# Side-chain swaps in a minibinder against a Clan AA aspartic protease

The target was a Clan AA aspartic protease from Chloroflexota, or possibly one domain of it.

Target sequence: MGRTEVNATIIGPEVERDFTFLVDTGAVFVGLPAEAIEDLGLVPIPDGSRRFVTANGVVERDTYSAYGRLEEQGFLATVITSPIPLIGYELLENMRFRVNPVTQSLERVGDEEMWPPYQL

Starting minibinder: QAETIDIKDLKDGEYRLRAIIEDENGKEFRFYSQPVKVKRSFLRKFKSAAREFARSLGIKNPKITFFVSKKNQ

The predicted pose of the binder on its target:
Amino acid sequence: MGRTEVNATIIGPEVERDFTFLVDTGAVFVGLPAEAIEDLGLVPIPDGSRRFVTANGVVERDTYSAYGRLEEQGFLATVITSPIPLIGYELLENMRFRVNPVTQSLERVGDEEMWPPYQL
Amino acid sequence: QAETIDIKDLKDGEYRLRAIIEDENGKEFRFYSQPVKVKRSFLRKFKSAAREFARSLGIKNPKITFFVSKKNQ
């Protein structure tokens, strides 16, 4: 598995910041260091804390809601704490990107594969 | 030409939401959710987020159209 990094902006209530994210396979969430979450002023999801069983016992992690921008496209994502910036591969696919395994870069995929499109 | 739907009529499963945001010059931007079970509370949150995203781009009076689609169909 190659290492893929993407640049994206996370938009808080008053400030936004750019990050270089490592693509994390098998996830839909965004991970950010706790200090970044605090600096951005991200709002915790009410009753959104999650418990994880680790080798060292049970830990509890808050989750946050955030907006982001990647290559002029926007996204709404769940954020959890992480030691480094991570972006879930499923989130990228949902935004109609895929990773080119040769170049380790993002490629756009069109919306025509999102069937059926219903208007709300 | 997309078919209009009320979220109460969605079959069980996860869907993704998409917003098409148009500025005053007709330029389009896209805003996406992660796959979710669509509830009215999430839809309200997503619409609010799409408006905030448009504001972050400097668009004062965006025209925003919302769509829902299945992840695997």

All structures and binding outcomes here were predicted, and none was checked by experiment.

## Design 1: F31Y/Q34D

Phe31, on the binder's second strand, lay against the target's Gly74, Phe75 and Leu76, while Gln34 in the next loop hydrogen-bonded to the backbone of target Thr78. Swapping both was expected to reduce affinity sharply, so the starting sequence remained the incumbent, the design to beat. No reliable bound structure emerged. A hydroxyl or a charge may have been costly to bury here.

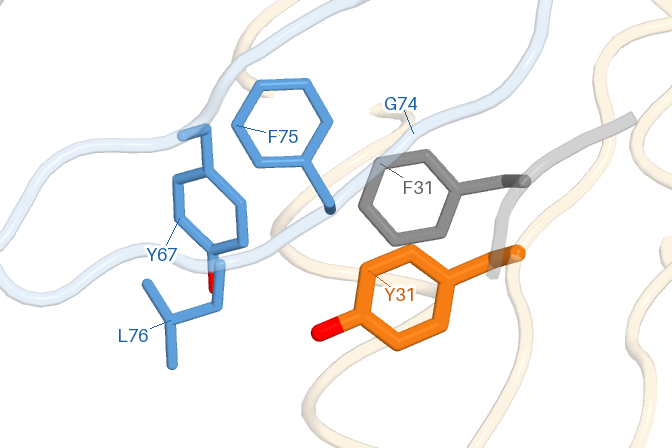
F31Y near the target's Gly74, Phe75 and Leu76, with the old side chain in gray, the new one in orange and target residues in blue. Dashes in these pictures mark polar contacts in a single prediction; only those that persist from model to model count as bonds in the text.

## Design 2: E3Q/F67L

The binder's loop residue Glu3 touched target Tyr118 and made a backbone hydrogen bond with Gln119, which Phe67 on the binder's third strand also contacted. Expected affinity was essentially unchanged, and the incumbent stayed. Gln3 kept the backbone bond and Leu67 still reached Gln119, suggesting that neither the charge nor the ring was essential.

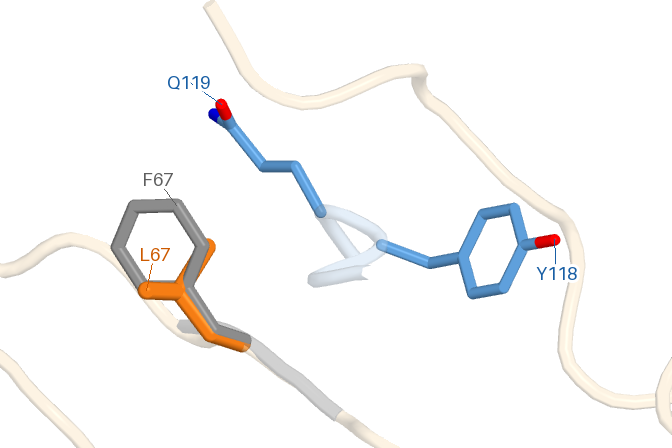
F67L beside the target's Tyr118 and Gln119.

## Design 3: A2K/Q34D/T65S

Near the binder's N-terminus, Ala2 grazed target Pro117 and Gln119. Gln34 bonded to the target's Thr78 backbone, and third-strand Thr65 rested on Gln119. This design was expected to be a weaker binder and was dropped. Lys2 reached target Trp115, but Asp34 traded its hydrogen bond for contact with Val28, and Ser65 only brushed Gln119. The shorter side chains may have lacked the necessary reach.

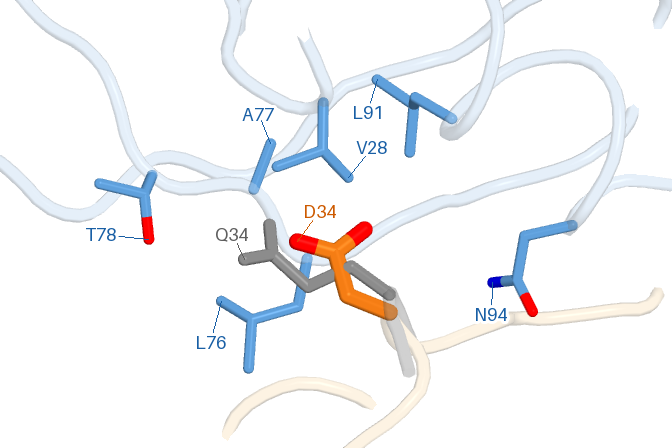
Q34D among target residues including Val28, Thr78 and Asn94.

## Design 4: K70E/K71G

In the binder's C-terminal loop, Lys70 skimmed target Trp115 and Lys71 formed a salt bridge with Glu90. Replacing both left expected affinity about level, and the incumbent held. Neither new residue kept a lasting target contact, so the bridge was probably worth little, as is common for solvent-exposed ion pairs.

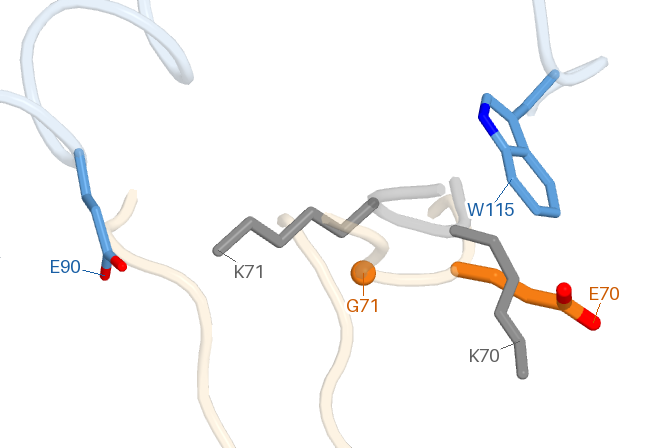
K70E and K71G with the target's Glu90 and Trp115.

## Design 5: E3D/F31L/F67W

Binder Glu3 and Phe67 met the target's tail at Gln119, while Phe31 covered its strand from Gly74 to Leu76. A much weaker binder was expected from these swaps, and they were discarded. Asp3 kept the old contacts and Trp67 spread across target Pro117 to Gln119, but Leu31 no longer reached Leu76. Poorer packing at 31 was a plausible cause, although the bulky tryptophan could have contributed.

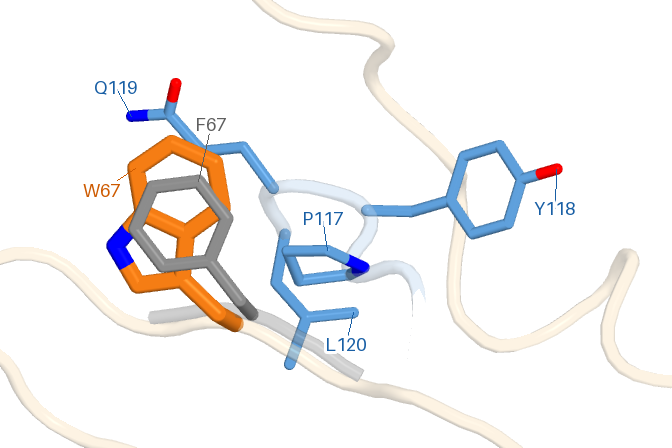
F67W along the target's tail from Pro117 to Leu120.

## Design 6: Y32M/F53Y/K70E

Tyr32, on the binder's second strand, touched target Gln73, Met95 and Arg96, hydrogen-bonded to Asp111, and paired its backbone with Gly74 and Leu76. Phe53, on the binder's helix, contacted Arg69, Gln73 and Gly74, and Lys70 grazed Trp115. The swaps were expected to reduce affinity and were not kept. Met32 retained only the backbone pairing and Met95, Tyr53 exchanged Gln73 for Ile11, and Glu70 made no stable contact. Methionine probably could not replace tyrosine's broad ring and hydroxyl.

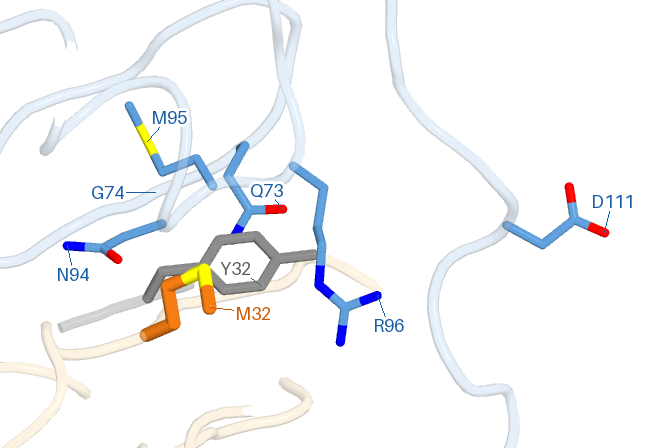
Y32M near target residues including Gln73, Met95, Arg96 and Asp111.

## Design 7: E3L/R30F

Binder Glu3 lay by target Tyr118 and Gln119. Arg30, on the binder's second strand, paired its backbone with target Gly74 and formed a salt bridge with Asp111. The result was expected to be a weaker binder, leaving the incumbent in place. Leu3 preserved its contacts, whereas Phe30 kept only the backbone bond. A hydrophobic ring was probably a poor match for this charged patch.

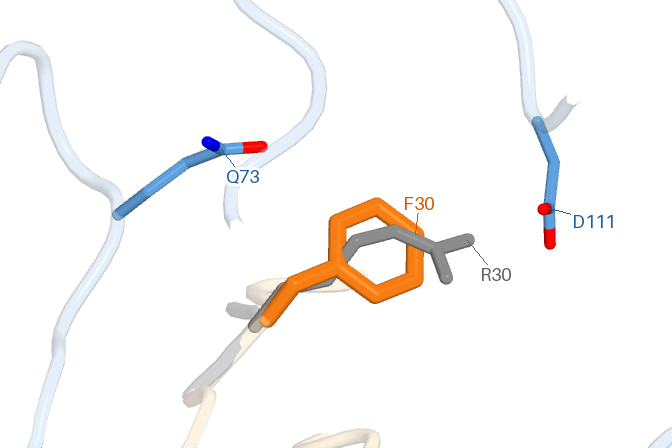
R30F with the target's Gln73 and Asp111.

## Design 8: L43F/V68T

The binder's helical Leu43 and third-strand Val68 both touched the target's last residue, Leu120, and Val68 also had side-chain and backbone contacts with Tyr118. Expected affinity fell, and the pair was rejected. Phe43 lost Leu120, Thr68 only grazed Pro116 and Tyr118, and binder Ile5 lost its backbone bond to Gln119. The target's tail seemed to have loosened, perhaps because polar threonine offered it a poorer seat.

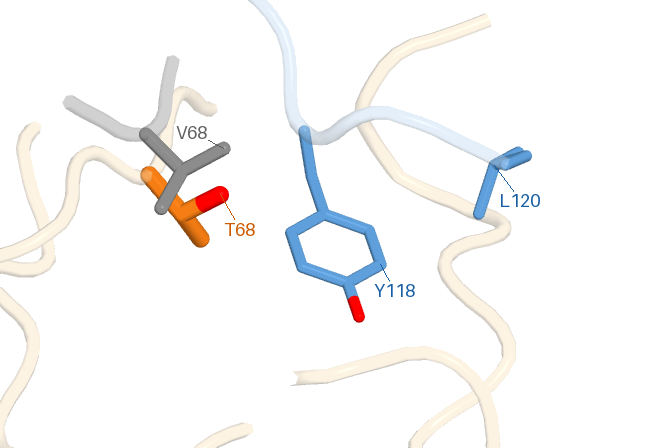
V68T beside the target's Tyr118 and Leu120.

## Design 9: R30T/Y32T/L43Y

Binder Arg30 and Tyr32 both engaged target Asp111, Tyr32 also lay against Met95 and Arg96, and Leu43 touched Leu120. These swaps were expected to reduce affinity, so none was carried forward. Thr30 hydrogen-bonded to target Gln73, Thr32 touched Asn94, and Tyr43 still met Leu120. The backbone pairing survived, but the short threonines apparently could not make up for losing Asp111, Met95 and Arg96.

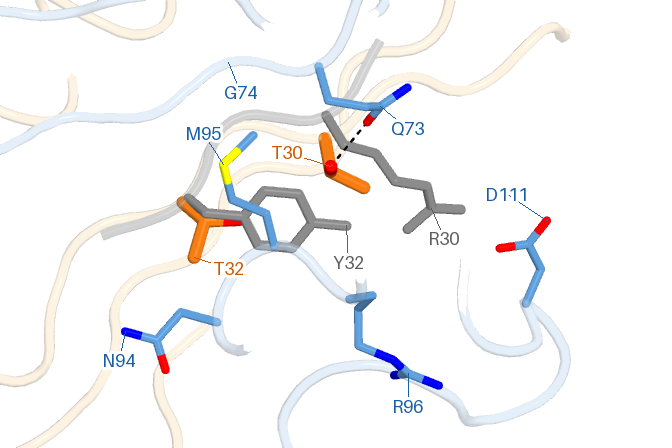
R30T and Y32T near target residues including Gln73, Asn94 and Asp111.

## Design 10: F31V/Y32S

The binder's neighboring rings, Phe31 and Tyr32, together covered target Gln73 to Leu76, Met95 and Arg96. With both replaced, a far weaker binder was expected, and the incumbent stood. Val31 fell short of Leu76, and Ser32 kept only its backbone bonds. Strand pairing evidently needed the support of large side chains burying the surface around it.

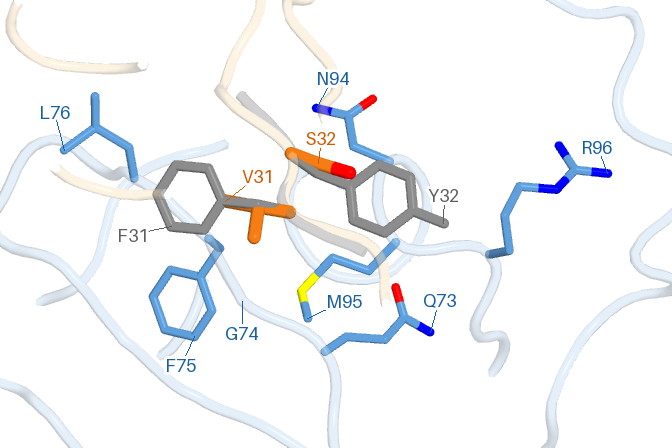
F31V and Y32S facing the target's Gln73 to Leu76 and Asn94 to Arg96.

## Design 11: R30K/Y32I

Binder Arg30 formed its salt bridge with target Asp111, while Tyr32 hydrogen-bonded to the same residue and leaned on Gln73, Met95 and Arg96. The swaps were expected to reduce affinity and were set aside. Lys30 touched Gln73 and Ile32 met Phe75 and Met95, but neither engaged Asp111. Preserving charge and hydrophobicity was apparently not enough without the right shape.

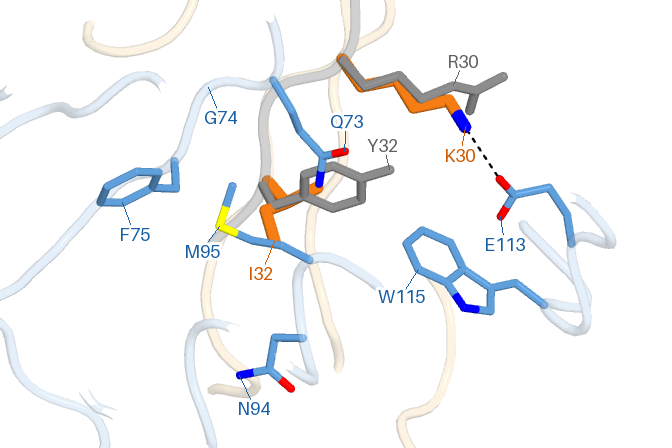
R30K and Y32I near target residues including Gln73, Phe75 and Met95.

## Design 12: R30E/E52G

Binder Arg30 was paired with target Asp111, and Glu52 on the binder's helix rested against Tyr67. This combination was expected to enhance affinity, and it became the incumbent. Glu30 kept the backbone bond to Gly74 and formed salt bridges with target Arg96 and Arg108, while binder Tyr32 gained a hydrogen bond to Arg96. Gly52 scarcely reached Tyr67. An acid probably suited the nearby arginines better, although neither swap was tested alone.

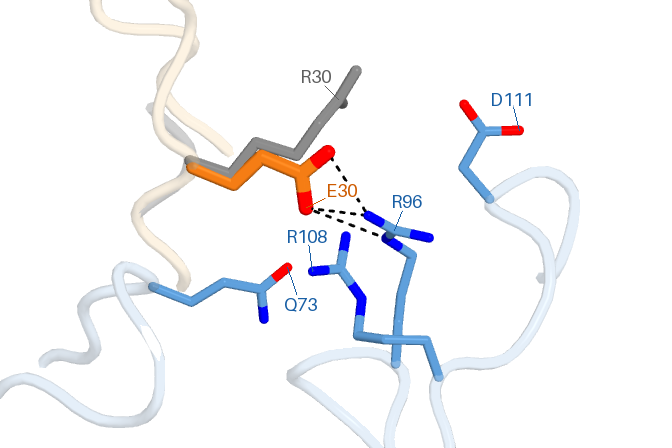
R30E among the target's Gln73, Arg96, Arg108 and Asp111.

## Design 13: T4H/F67H/N72M

The binder's loop residues Thr4 and Asn72 only brushed the target, at Gln119 and at Glu113 to Trp115 respectively, while Phe67 lay on Tyr118 and Gln119. No real change in affinity was expected, so design 12 remained the incumbent. His4 and His67 touched Gln119, and Met72 contacted Glu113 and Met114. Extra contact at these margins seemed to add little.

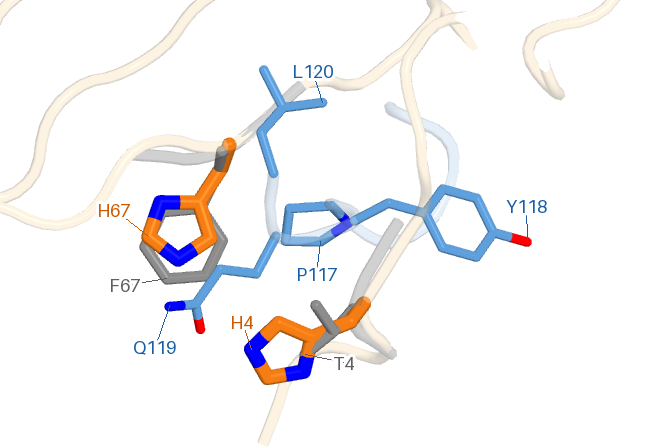
T4H and F67H beside the target's Pro117 to Leu120.

## Design 14: F31I/F53S

In the incumbent, Phe31 and Phe53 shared target Tyr67 and Gly74, with Phe31 extending to Phe75 and Leu76 and Phe53 to Arg69 and Gln73. Replacing them was expected to reduce affinity severely, and the design was abandoned. The complex could not be modelled with confidence. Glycine leaves a flat opening on a strand, which the rings had probably covered better than smaller side chains could.

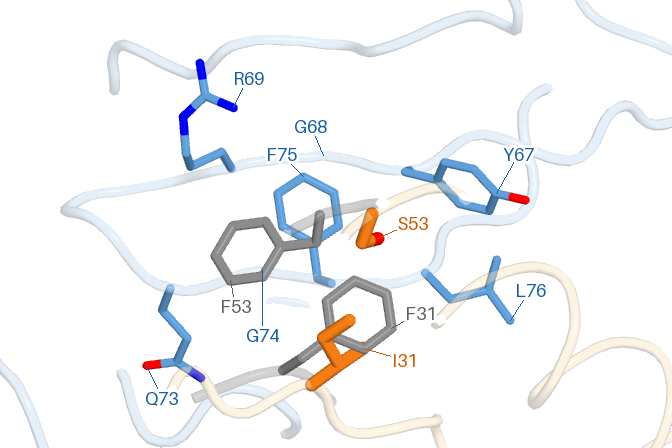
F31I and F53S over the target's Tyr67 to Arg69 and Gln73 to Leu76.

## Design 15: S33Y/F46R

Ser33, on the binder's second strand, lightly touched target Leu76 and Asn94, and Phe46 on the helix sat against Leu76. This design was expected to be a much weaker binder and was not retained. Tyr33 reached Leu76, but Arg46 nearly lost it, and binder Arg16 and Pro35 gave up interactions with Asn94. A charge beside the hydrophobic leucine, crowding from tyrosine, or both could have been responsible.

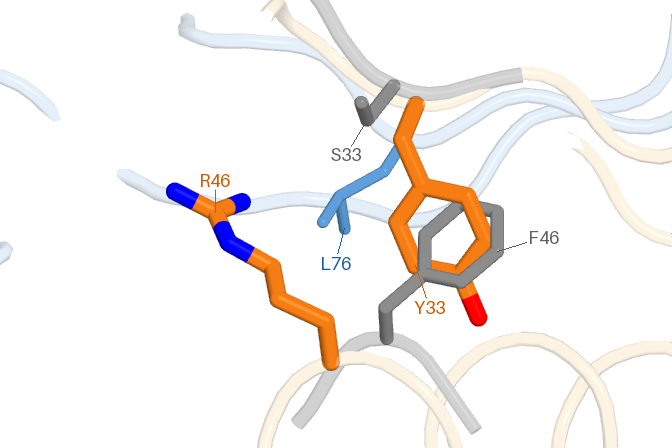
S33Y and F46R around the target's Leu76.

## Design 16: F66V/V68L

On the binder's third strand, Phe66 and Val68 made backbone bonds with target Leu120 and Tyr118 respectively; both side chains touched Leu120, and Val68 also touched Tyr118. Expected affinity barely moved, and the incumbent was kept. Both backbone bonds persisted, and Leu68 maintained the packing, though Val66 lost its side-chain contact. Unlike threonine, leucine presumably preserved the nonpolar surface needed at 68.

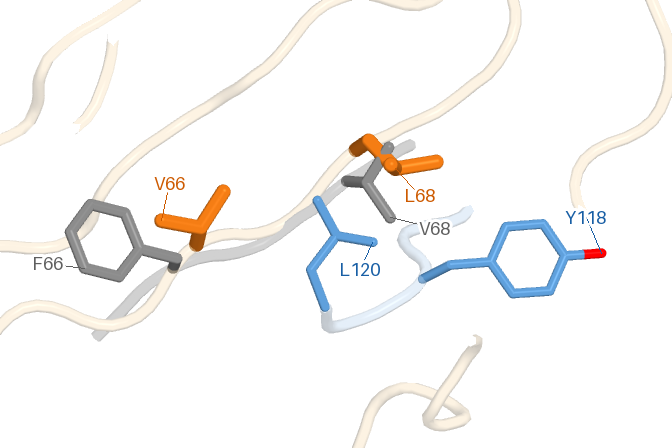
F66V and V68L with the target's Tyr118 and Leu120.

## Design 17: E30H/F53H

Binder Glu30 bridged to target Arg96 and Arg108, while Phe53 lay across Tyr67, Arg69, Gln73 and Gly74. The histidines were expected to reduce affinity greatly and were rejected. His30 formed no salt bridges. His53 hydrogen-bonded to the backbone of target Glu72 and Gly74 but lost Tyr67 and Gln73. The new bonds apparently did not repay the lost charge pairing and packing.

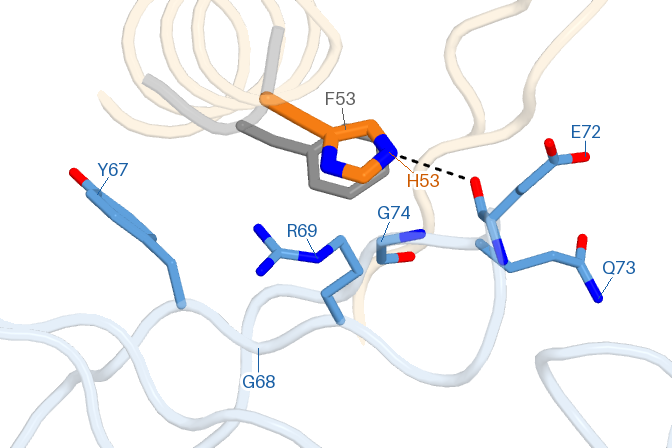
F53H near target residues including Tyr67, Arg69, Glu72 and Gly74.

## Design 18: P35T/F42Y/K71L

In the binder's loops, Pro35 touched target Asn94 and Lys71 touched Met114, while Phe42 on the helix contacted Leu76. Together the swaps were expected to give a stronger binder, which took over as the incumbent. Thr35 hydrogen-bonded to Asn94, Leu71 settled against it, and Tyr42 kept Leu76. Binder Tyr32 also gained Asn94, and Gln34 added a bond to the target's Val28 backbone. A closer fit around Asn94 may explain the gain, but no single swap could be credited.

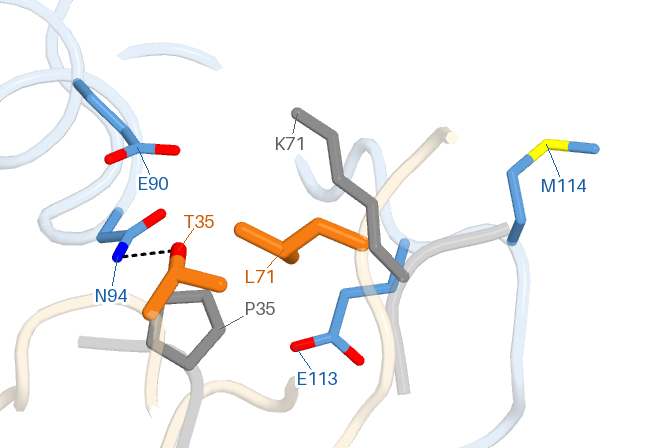
P35T and K71L near the target's Glu90, Asn94, Glu113 and Met114.

## Design 19: E30H/S33A/L43A

In the incumbent, Glu30 formed a salt bridge with target Arg108, Ser33 bonded through its backbone to Asn94, and Leu43 touched Leu120. A far weaker binder was expected, and the swaps were discarded. Ala33 kept its backbone bond, but His30 lost the bridge, Ala43 lost Leu120, and binder Thr35 no longer bonded to Asn94. Removing both a charge pair and a hydrophobic contact probably accounted for much of the drop.

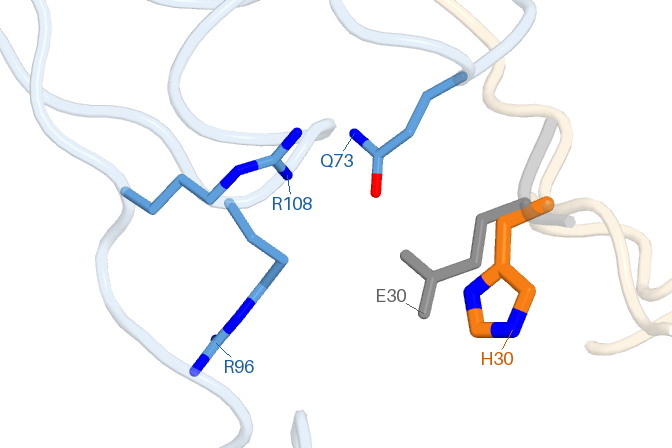
E30H with the target's Gln73, Arg96 and Arg108.

## The final design

Design 18 was the best overall. It carried R30E/P35T/F42Y/E52G/K71L, had a confidently modelled interface, and was expected to be a stronger binder than the starting sequence.

Final sequence: QAETIDIKDLKDGEYRLRAIIEDENGKEFEFYSQTVKVKRSYLRKFKSAARGFARSLGIKNPKITFFVSKLNQ

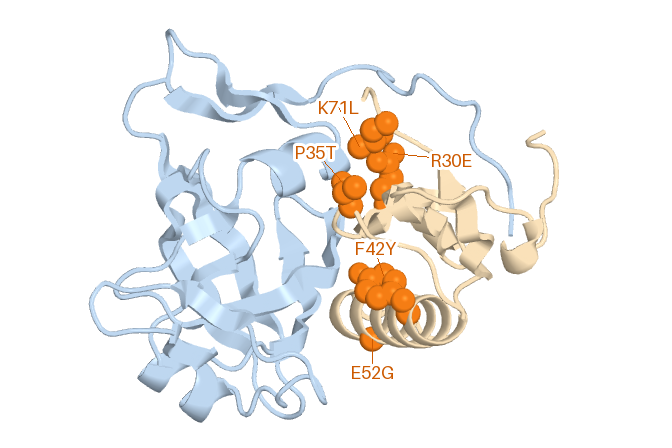
The final complex, with the target in pale blue, the binder in pale orange and the side chains that differ from the start as orange spheres.

## What this target wants from a binder

The predictions favored a binder that paired backbones with two parts of the target: residues 30 and 32 with Gly74 and Leu76, and residues 3, 5, 66 and 68 with the tail from Tyr118 to Leu120.

At the first site, they favored aromatic side chains, with binder Phe31 and Phe53 over target Tyr67 and Gly74, Tyr32 against Asn94 and Met95, and Phe46 on Leu76. Every design that replaced one of these had lower predicted affinity, though always alongside other swaps. Around that core, the preferred combination placed glutamate at 30 near target Arg108, glutamine at 34 within reach of the Thr78 backbone, and threonine at 35 and leucine at 71 beside Asn94.

At the tail, the predictions favored aliphatic packing against Leu120, with leucine at binder position 43 and valine or leucine at 68. Positions 3, 4, 66, 67, 70 and 72 each tolerated some change.

The swaps to avoid, on this computed evidence, were those that shrank the central rings or made them more polar, put histidine at 30 or aspartate at 34, or brought a charge to 46 or a polar side chain to 68.